# Designing a nanobody against a poly(3-hydroxybutyrate) depolymerase

The target is poly(3-hydroxybutyrate) depolymerase from Craterilacuibacter, possibly a single domain of it.

Target sequence: MNEILVIRRHSLSRADAKQAAEAIAQALADEHALAYEWVDELVLHFMRSGVNGSLLLDEGQVTVRVRLGWLLIPFKSALEDAIHDYFDQHFSEH

Starting nanobody, numbered sequentially rather than by an antibody scheme: QVQLVESGGGLVQPGGSLRLSCAASGFTLSDYYSSWVRQAPGEGFEWVSSISRSGKTRDGDSAKGRFTTSRDDAKNTLYLQMSNLQPEDTGVYYCATARITLALVTELSWGQGTQVTVSS

Backbone model:
Amino acid sequence: MNEILVIRRHSLSRADAKQAAEAIAQALADEHALAYEWVDELVLHFMRSGVNGSLLLDEGQVTVRVRLGWLLIPFKSALEDAIHDYFDQHFSEH
Amino acid sequence: QVQLVESGGGLVQPGGSLRLSCAASGFTLSDYYSSWVRQAPGEGFEWVSSISRSGKTRDGDSAKGRFTTSRDDAKNTLYLQMSNLQPEDTGVYYCATARITLALVTELSWGQGTQVTVSS
């Protein structure tokens, strides 16, 4: 399965985590044509050509799932690393 | 204009070796993540190996111990050295490059592929 799964803990409130997630999604929409929508208060779906994924907000935890189209298979590990690096930089509260 | 051109494929006997090349033009290869991927007849794409902008490599299960990815910055060329080739390594080998921005892939390029056939 060409799927990335990243699970990260954080110390943000749910409201702050939601605000951070939407800020990121909005920036990617503005710069890189990412489409996104909240399917409920806790789940954000996002998509762009070749990428389909979701972000789930739990108590003190974020789960990111990304499914890759076949054209992006060469970059699965790089994408996974970039997601981890982003969380290390922006959500690294223990 | 941006272009990736693979070469070095061909027919080889089991146990043999080949070196694939991927020549990049129109951009500096070391500014991008670069990967090798292959497609066997009737199959999906399989990731073979990758090299980061800084030169760190990652190998897929099929490549581990047999294939080596490298990059020659002076020649702007990516290489795949394959050894101990077996019939299951038969397929079209592609190079691909991209920038990774947050969780997105941008400036994606794929080459046209080079055929590798391993048969006695």

All structures and outcomes here are computed predictions, not laboratory measurements.

## CDR1 and CDR3 around the target's F75

What happens with Y to W at position 33 in CDR1 and A to R at position 96 in CDR3? Y33 rests on the target's F75 and A78, and A96 on its P74 and F75. The pair is predicted to diminish binding sharply, and the starting design stays. No reliable pose emerges. Extra bulk or a buried charge may disrupt this nonpolar patch.

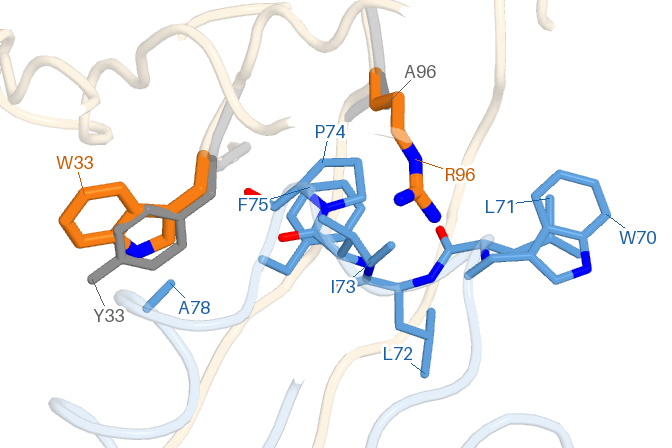
Y to W at position 33 and A to R at position 96, laid onto the earlier pose near the target's P74, F75 and A78, with old side chains gray, new ones orange and target residues blue. Only one of the repeated predictions is pictured each time, with dashes for its possible hydrogen bonds; the text follows the consensus of the predictions, so the two can differ.

How do A to G at position 98 and T to G at position 101 fare? In CDR3, A98 contacts the target's F75, and T101 its H32. Together the mutations are predicted to boost binding, making this the best design so far. Both glycines only graze the target. The binder's L102 gains contact with the target's I83, and its W110 with W70, while other contacts disappear, including a backbone hydrogen bond to the target's R48. Added flexibility may let the loop settle differently.

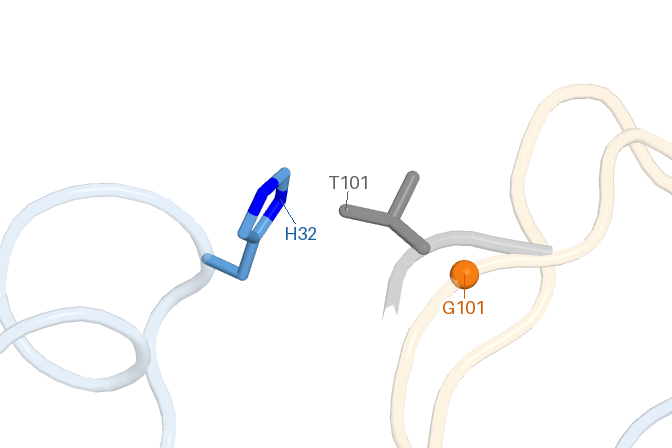
T to G at position 101, beside the target's H32.

What about Y to F at position 33 with L to F at position 108 in CDR3? Y33 now also hydrogen-bonds to the target's S77, and L108 lies against its F75. The combination is computed to be unfavorable and is dropped. F33 keeps its packing but lacks the hydroxyl for that bond. F108 adds the target's L71 and L72, while the binder's A96 loses touch with F75. Either mutation could be responsible.

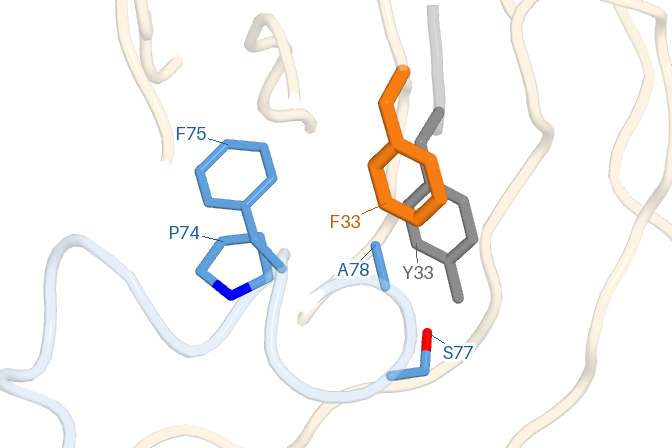
Y to F at position 33, near the target's F75, S77 and A78.

Does I to V at position 100 matter? This CDR3 isoleucine sits against the target's F75, A78 and L79. Predicted binding is essentially unchanged, so isoleucine stays. Valine reaches the same residues, suggesting that the extra carbon adds little.

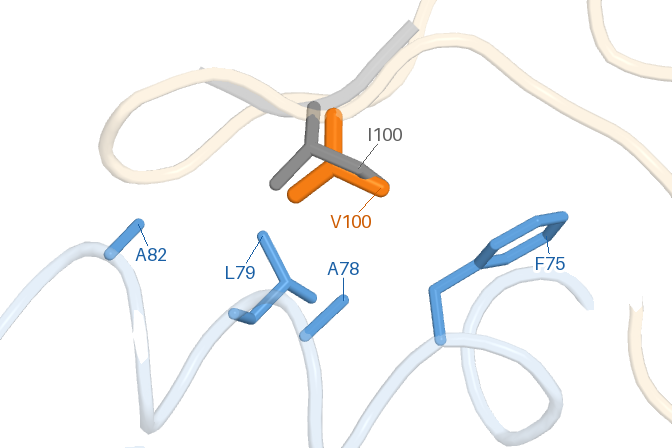
I to V at position 100, with the target's F75, A78 and L79.

What comes of T to L at position 97 with L to F at position 108? T97 only brushes the target's F75, whereas L108 rests on it. This pair is predicted to diminish binding and is set aside. L97 remains peripheral, and F108 again adds the target's L71 and L72 as the binder's A96 loses F75. Phenylalanine at 108 is a suspect in both setbacks, but is never tested alone.

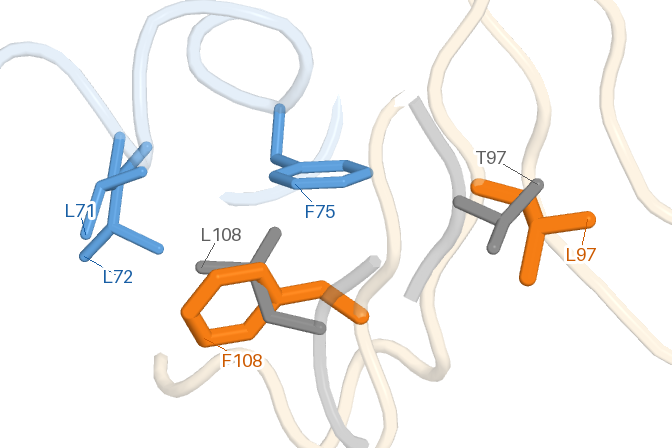
L to F at position 108 and T to L at position 97, near the target's L71, L72 and F75.

And L to Y at position 108, replacing the same leucine on the target's F75? The mutation is computed to be about neutral, and leucine remains. Tyrosine makes the same contact trade as phenylalanine, so a ring is tolerated here, and that trade alone does not explain the earlier losses.

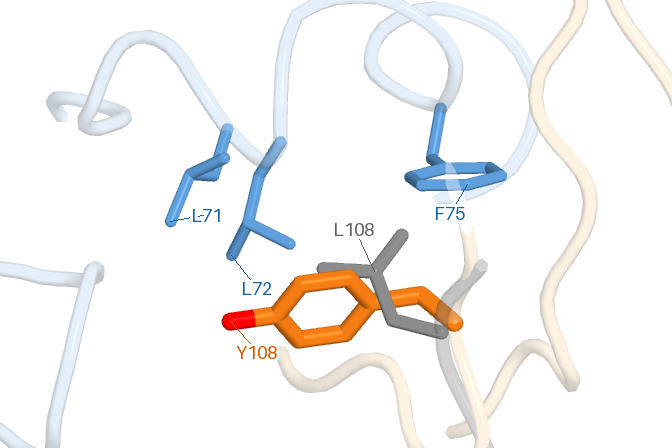
L to Y at position 108, beside the target's L71, L72 and F75.

## CDR2 near the target's D81, and the neighboring loops

What does R to I at position 58 do? This CDR2 arginine forms a salt bridge with the target's D81. Predicted binding hardly moves, and the mutation is not kept. I58 merely skims the target's S77, and both the bridge and the hydrogen bond from the binder's Y33 vanish. Neither seems essential, perhaps because water competes for such polar groups.

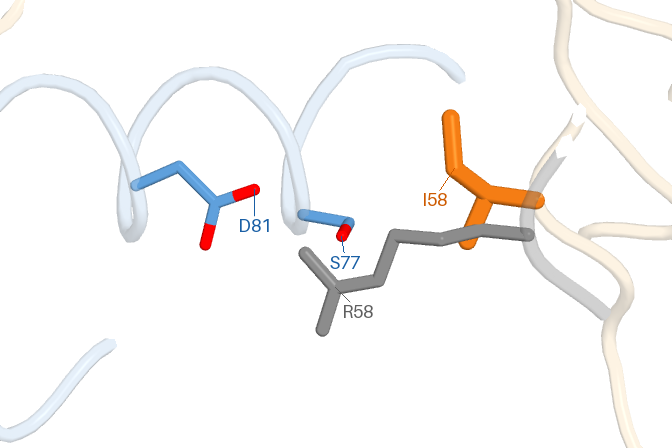
R to I at position 58, with the target's S77 and D81.

How about R to K at position 58 with L to M at position 108? The old residues pair with the target's D81 and rest on its F75, respectively. This combination is computed to be favorable and becomes the best design so far. K58 keeps the salt bridge and hydrogen-bonds to the target's S77, which the binder's Y33 releases. M108 reaches the target's L71, L72 and F75 without costing the binder's A96 its contact. A flexible chain may fit there more easily than a ring, though the mutations share the credit.

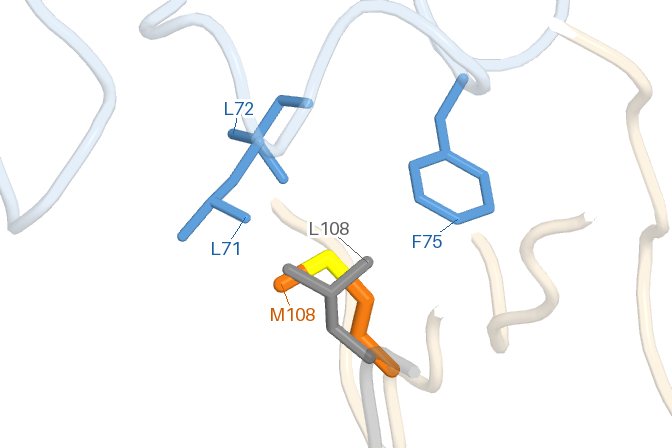
L to M at position 108, against the target's L71, L72 and F75.

What follows from G to P at position 98 with I to V at position 100? G98 lies at the edge of the target's F75, and I100 contacts its F75, A78 and L79. The result is computed to be strongly unfavorable and is discarded. The complex cannot be modelled with confidence. Since valine alone was neutral earlier, proline is the likelier cause, probably by restricting the loop's backbone.

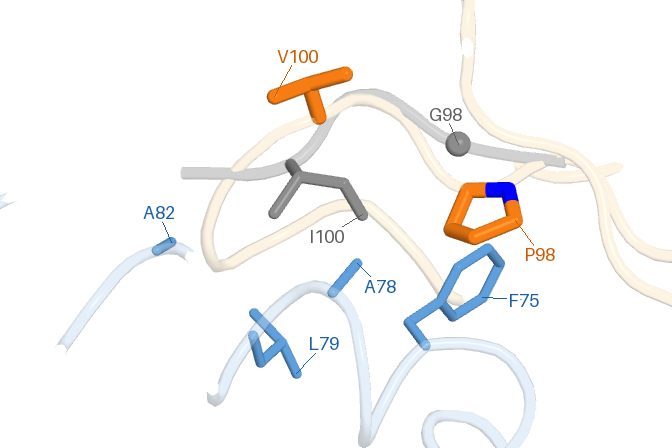
I to V at position 100 and G to P at position 98, laid onto the earlier pose near the target's F75, A78 and L79.

What is the effect of K to S at position 58 with L to E at position 102? K58 bonds to the target's S77 and D81, while L102 in CDR3 nestles against its I83 and Y86. A large drop in binding is predicted, so neither is kept. S58 loses both bonds, and E102 leaves its hydrophobic partners, making a backbone hydrogen bond with the target's H32 instead. Position 58 tolerated losing its bridge before, which points toward position 102.

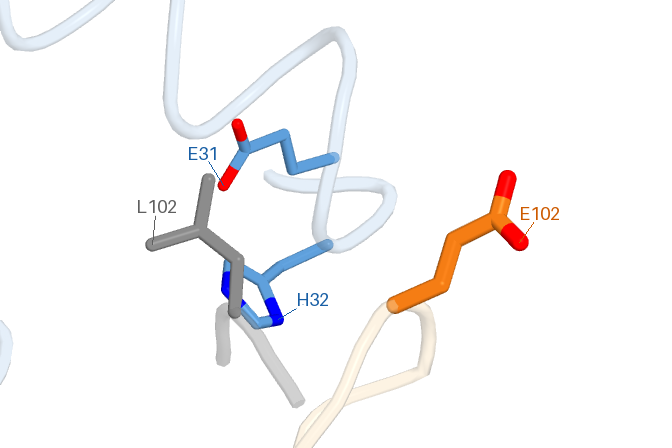
L to E at position 102, with the old binder laid onto the new pose, near the target's E31 and H32.

Where do S to P at position 35 and L to G at position 102 lead? S35 in CDR1 touches the target's P74 and hydrogen-bonds to its backbone, and L102 covers the target's I83 and Y86. The mutations are predicted to diminish binding greatly and are dropped. There is no dependable pose to inspect. Proline cannot donate that hydrogen bond and glycine has no side chain to bury, so both may contribute.

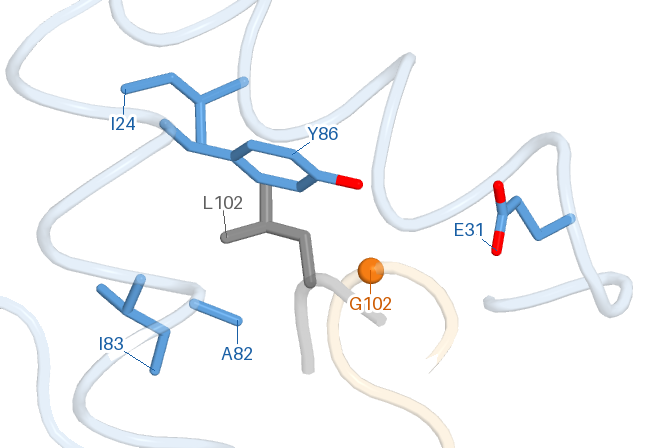
L to G at position 102, near the target's A82, I83 and Y86.

## The middle of CDR3 and other loop contacts

What does A to L at position 103 change? The alanine makes only glancing contact with the target's R48, V51 and L79. Leucine is predicted to boost binding, and this becomes the best design so far. It reaches the target's F46 and V66 on the strands and I83 on a helix, apparently filling a hydrophobic pocket that alanine leaves open.

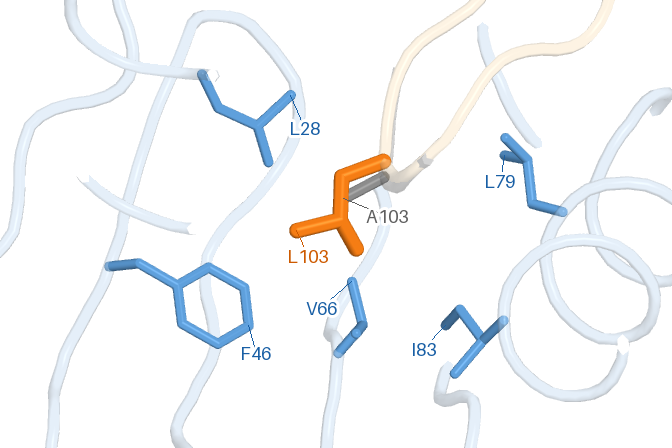
A to L at position 103, among the target's F46, V66 and I83.

How does the design respond to L to I at position 102 and L to Y at position 103? L102 contacts the target's I83 and Y86, and L103 its F46, V66 and I83. This trial is computed to be highly unfavorable, and both leucines stay. I102 retains only Y86, while Y103 trades F46 and V66 for the target's L28. Shape seems to matter here as well as hydrophobicity.

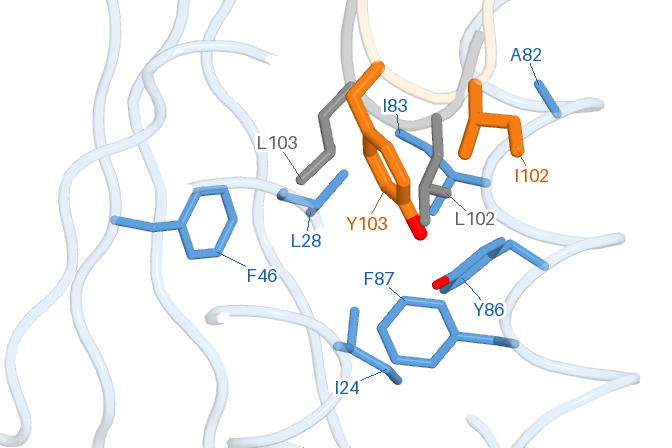
L to Y at position 103 and L to I at position 102, near the target's L28, F46, I83 and Y86.

What happens with K to N at position 58 and G to F at position 101? K58 engages the target's S77 and D81, and G101 passes lightly by its L79 and A82. The pair is predicted to diminish binding markedly and is not adopted. N58 keeps only the S77 bond. F101 lands on the target's L28 and H32, and the binder's L103 loses contact with V66. The ring may displace the loop, though the lost bridge could also count.

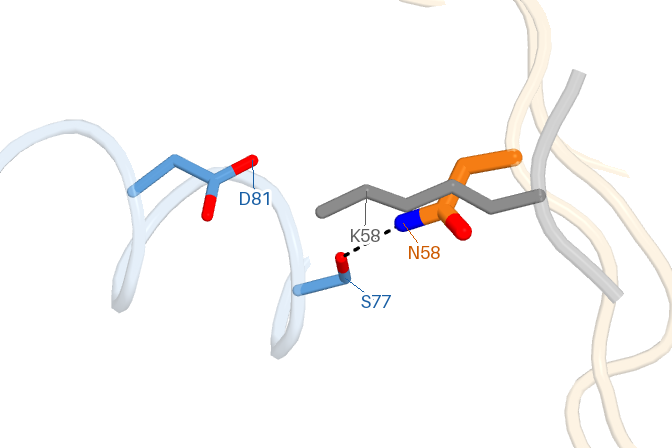
K to N at position 58, with the target's S77 and D81.

What about Y to E at position 33 with L to K at position 102? Y33 lies on the target's F75 and A78, and L102 on its I83 and Y86. The computed effect is very unfavorable, so the best design so far stands. E33 scarcely reaches its partners, K102 turns to a salt bridge with the target's E31, and the binder's L103 slips away from F46 and V66. The new bridge apparently cannot repay the lost hydrophobic packing.

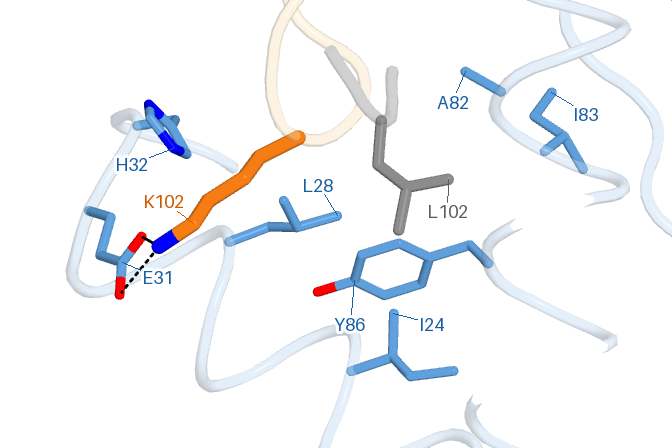
L to K at position 102, near the target's E31, I83 and Y86.

How does I to V at position 100 fare with L103 in place? The isoleucine still contacts the target's F75, A78 and L79. No real change in binding is predicted, and isoleucine is retained. Valine again preserves those contacts, so either seems to fit.

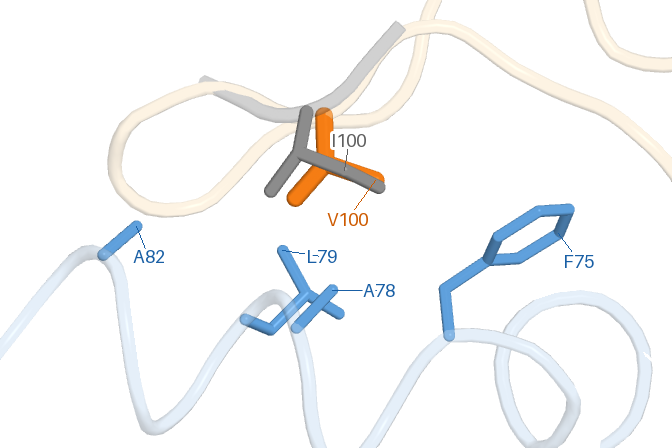
I to V at position 100, beside the target's F75, A78 and L79.

## What this target wants from a binder

The best design overall carries K58, G98, G101, L103 and M108. It has a confidently modelled interface and is predicted to bind far better than the start.

Final sequence: QVQLVESGGGLVQPGGSLRLSCAASGFTLSDYYSSWVRQAPGEGFEWVSSISRSGKTKDGDSAKGRFTTSRDDAKNTLYLQMSNLQPEDTGVYYCATGRIGLLLVTEMSWGQGTQVTVSS

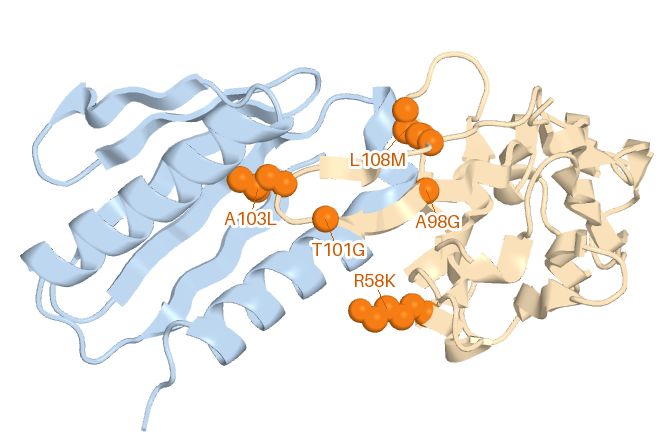
The whole final complex, with the target pale blue, the binder pale orange and side chains that differ from the start as orange spheres.

The predictions favor a largely hydrophobic interface. The binder's Y33, A96, I100, V105 and M108 surround the target's F75, with valine serving equally at 100. The binder's S35, V37, F45 and W110 cover the target's stretch from W70 to P74, with S35 and W110 hydrogen-bonding to its backbone. These last positions, like V105, were never varied alone.

In CDR3, the predictions favor leucine at 102 against the target's I83 and Y86, and leucine at 103 reaching its F46 and V66, the only gain traced to a single mutation. Glycines at 98 and 101 are favored as a pair, as are M108 and K58, although a salt bridge to the target's D81 appears optional.

The predictions argue against charges at binder positions 33, 96 and 102, prolines at 35 and 98, glycine or isoleucine at 102, tryptophan at 33, and large rings at 101 and 103, and more weakly against phenylalanine at 33 or 108. Each was tried only alongside another mutation, so these warnings remain inferences.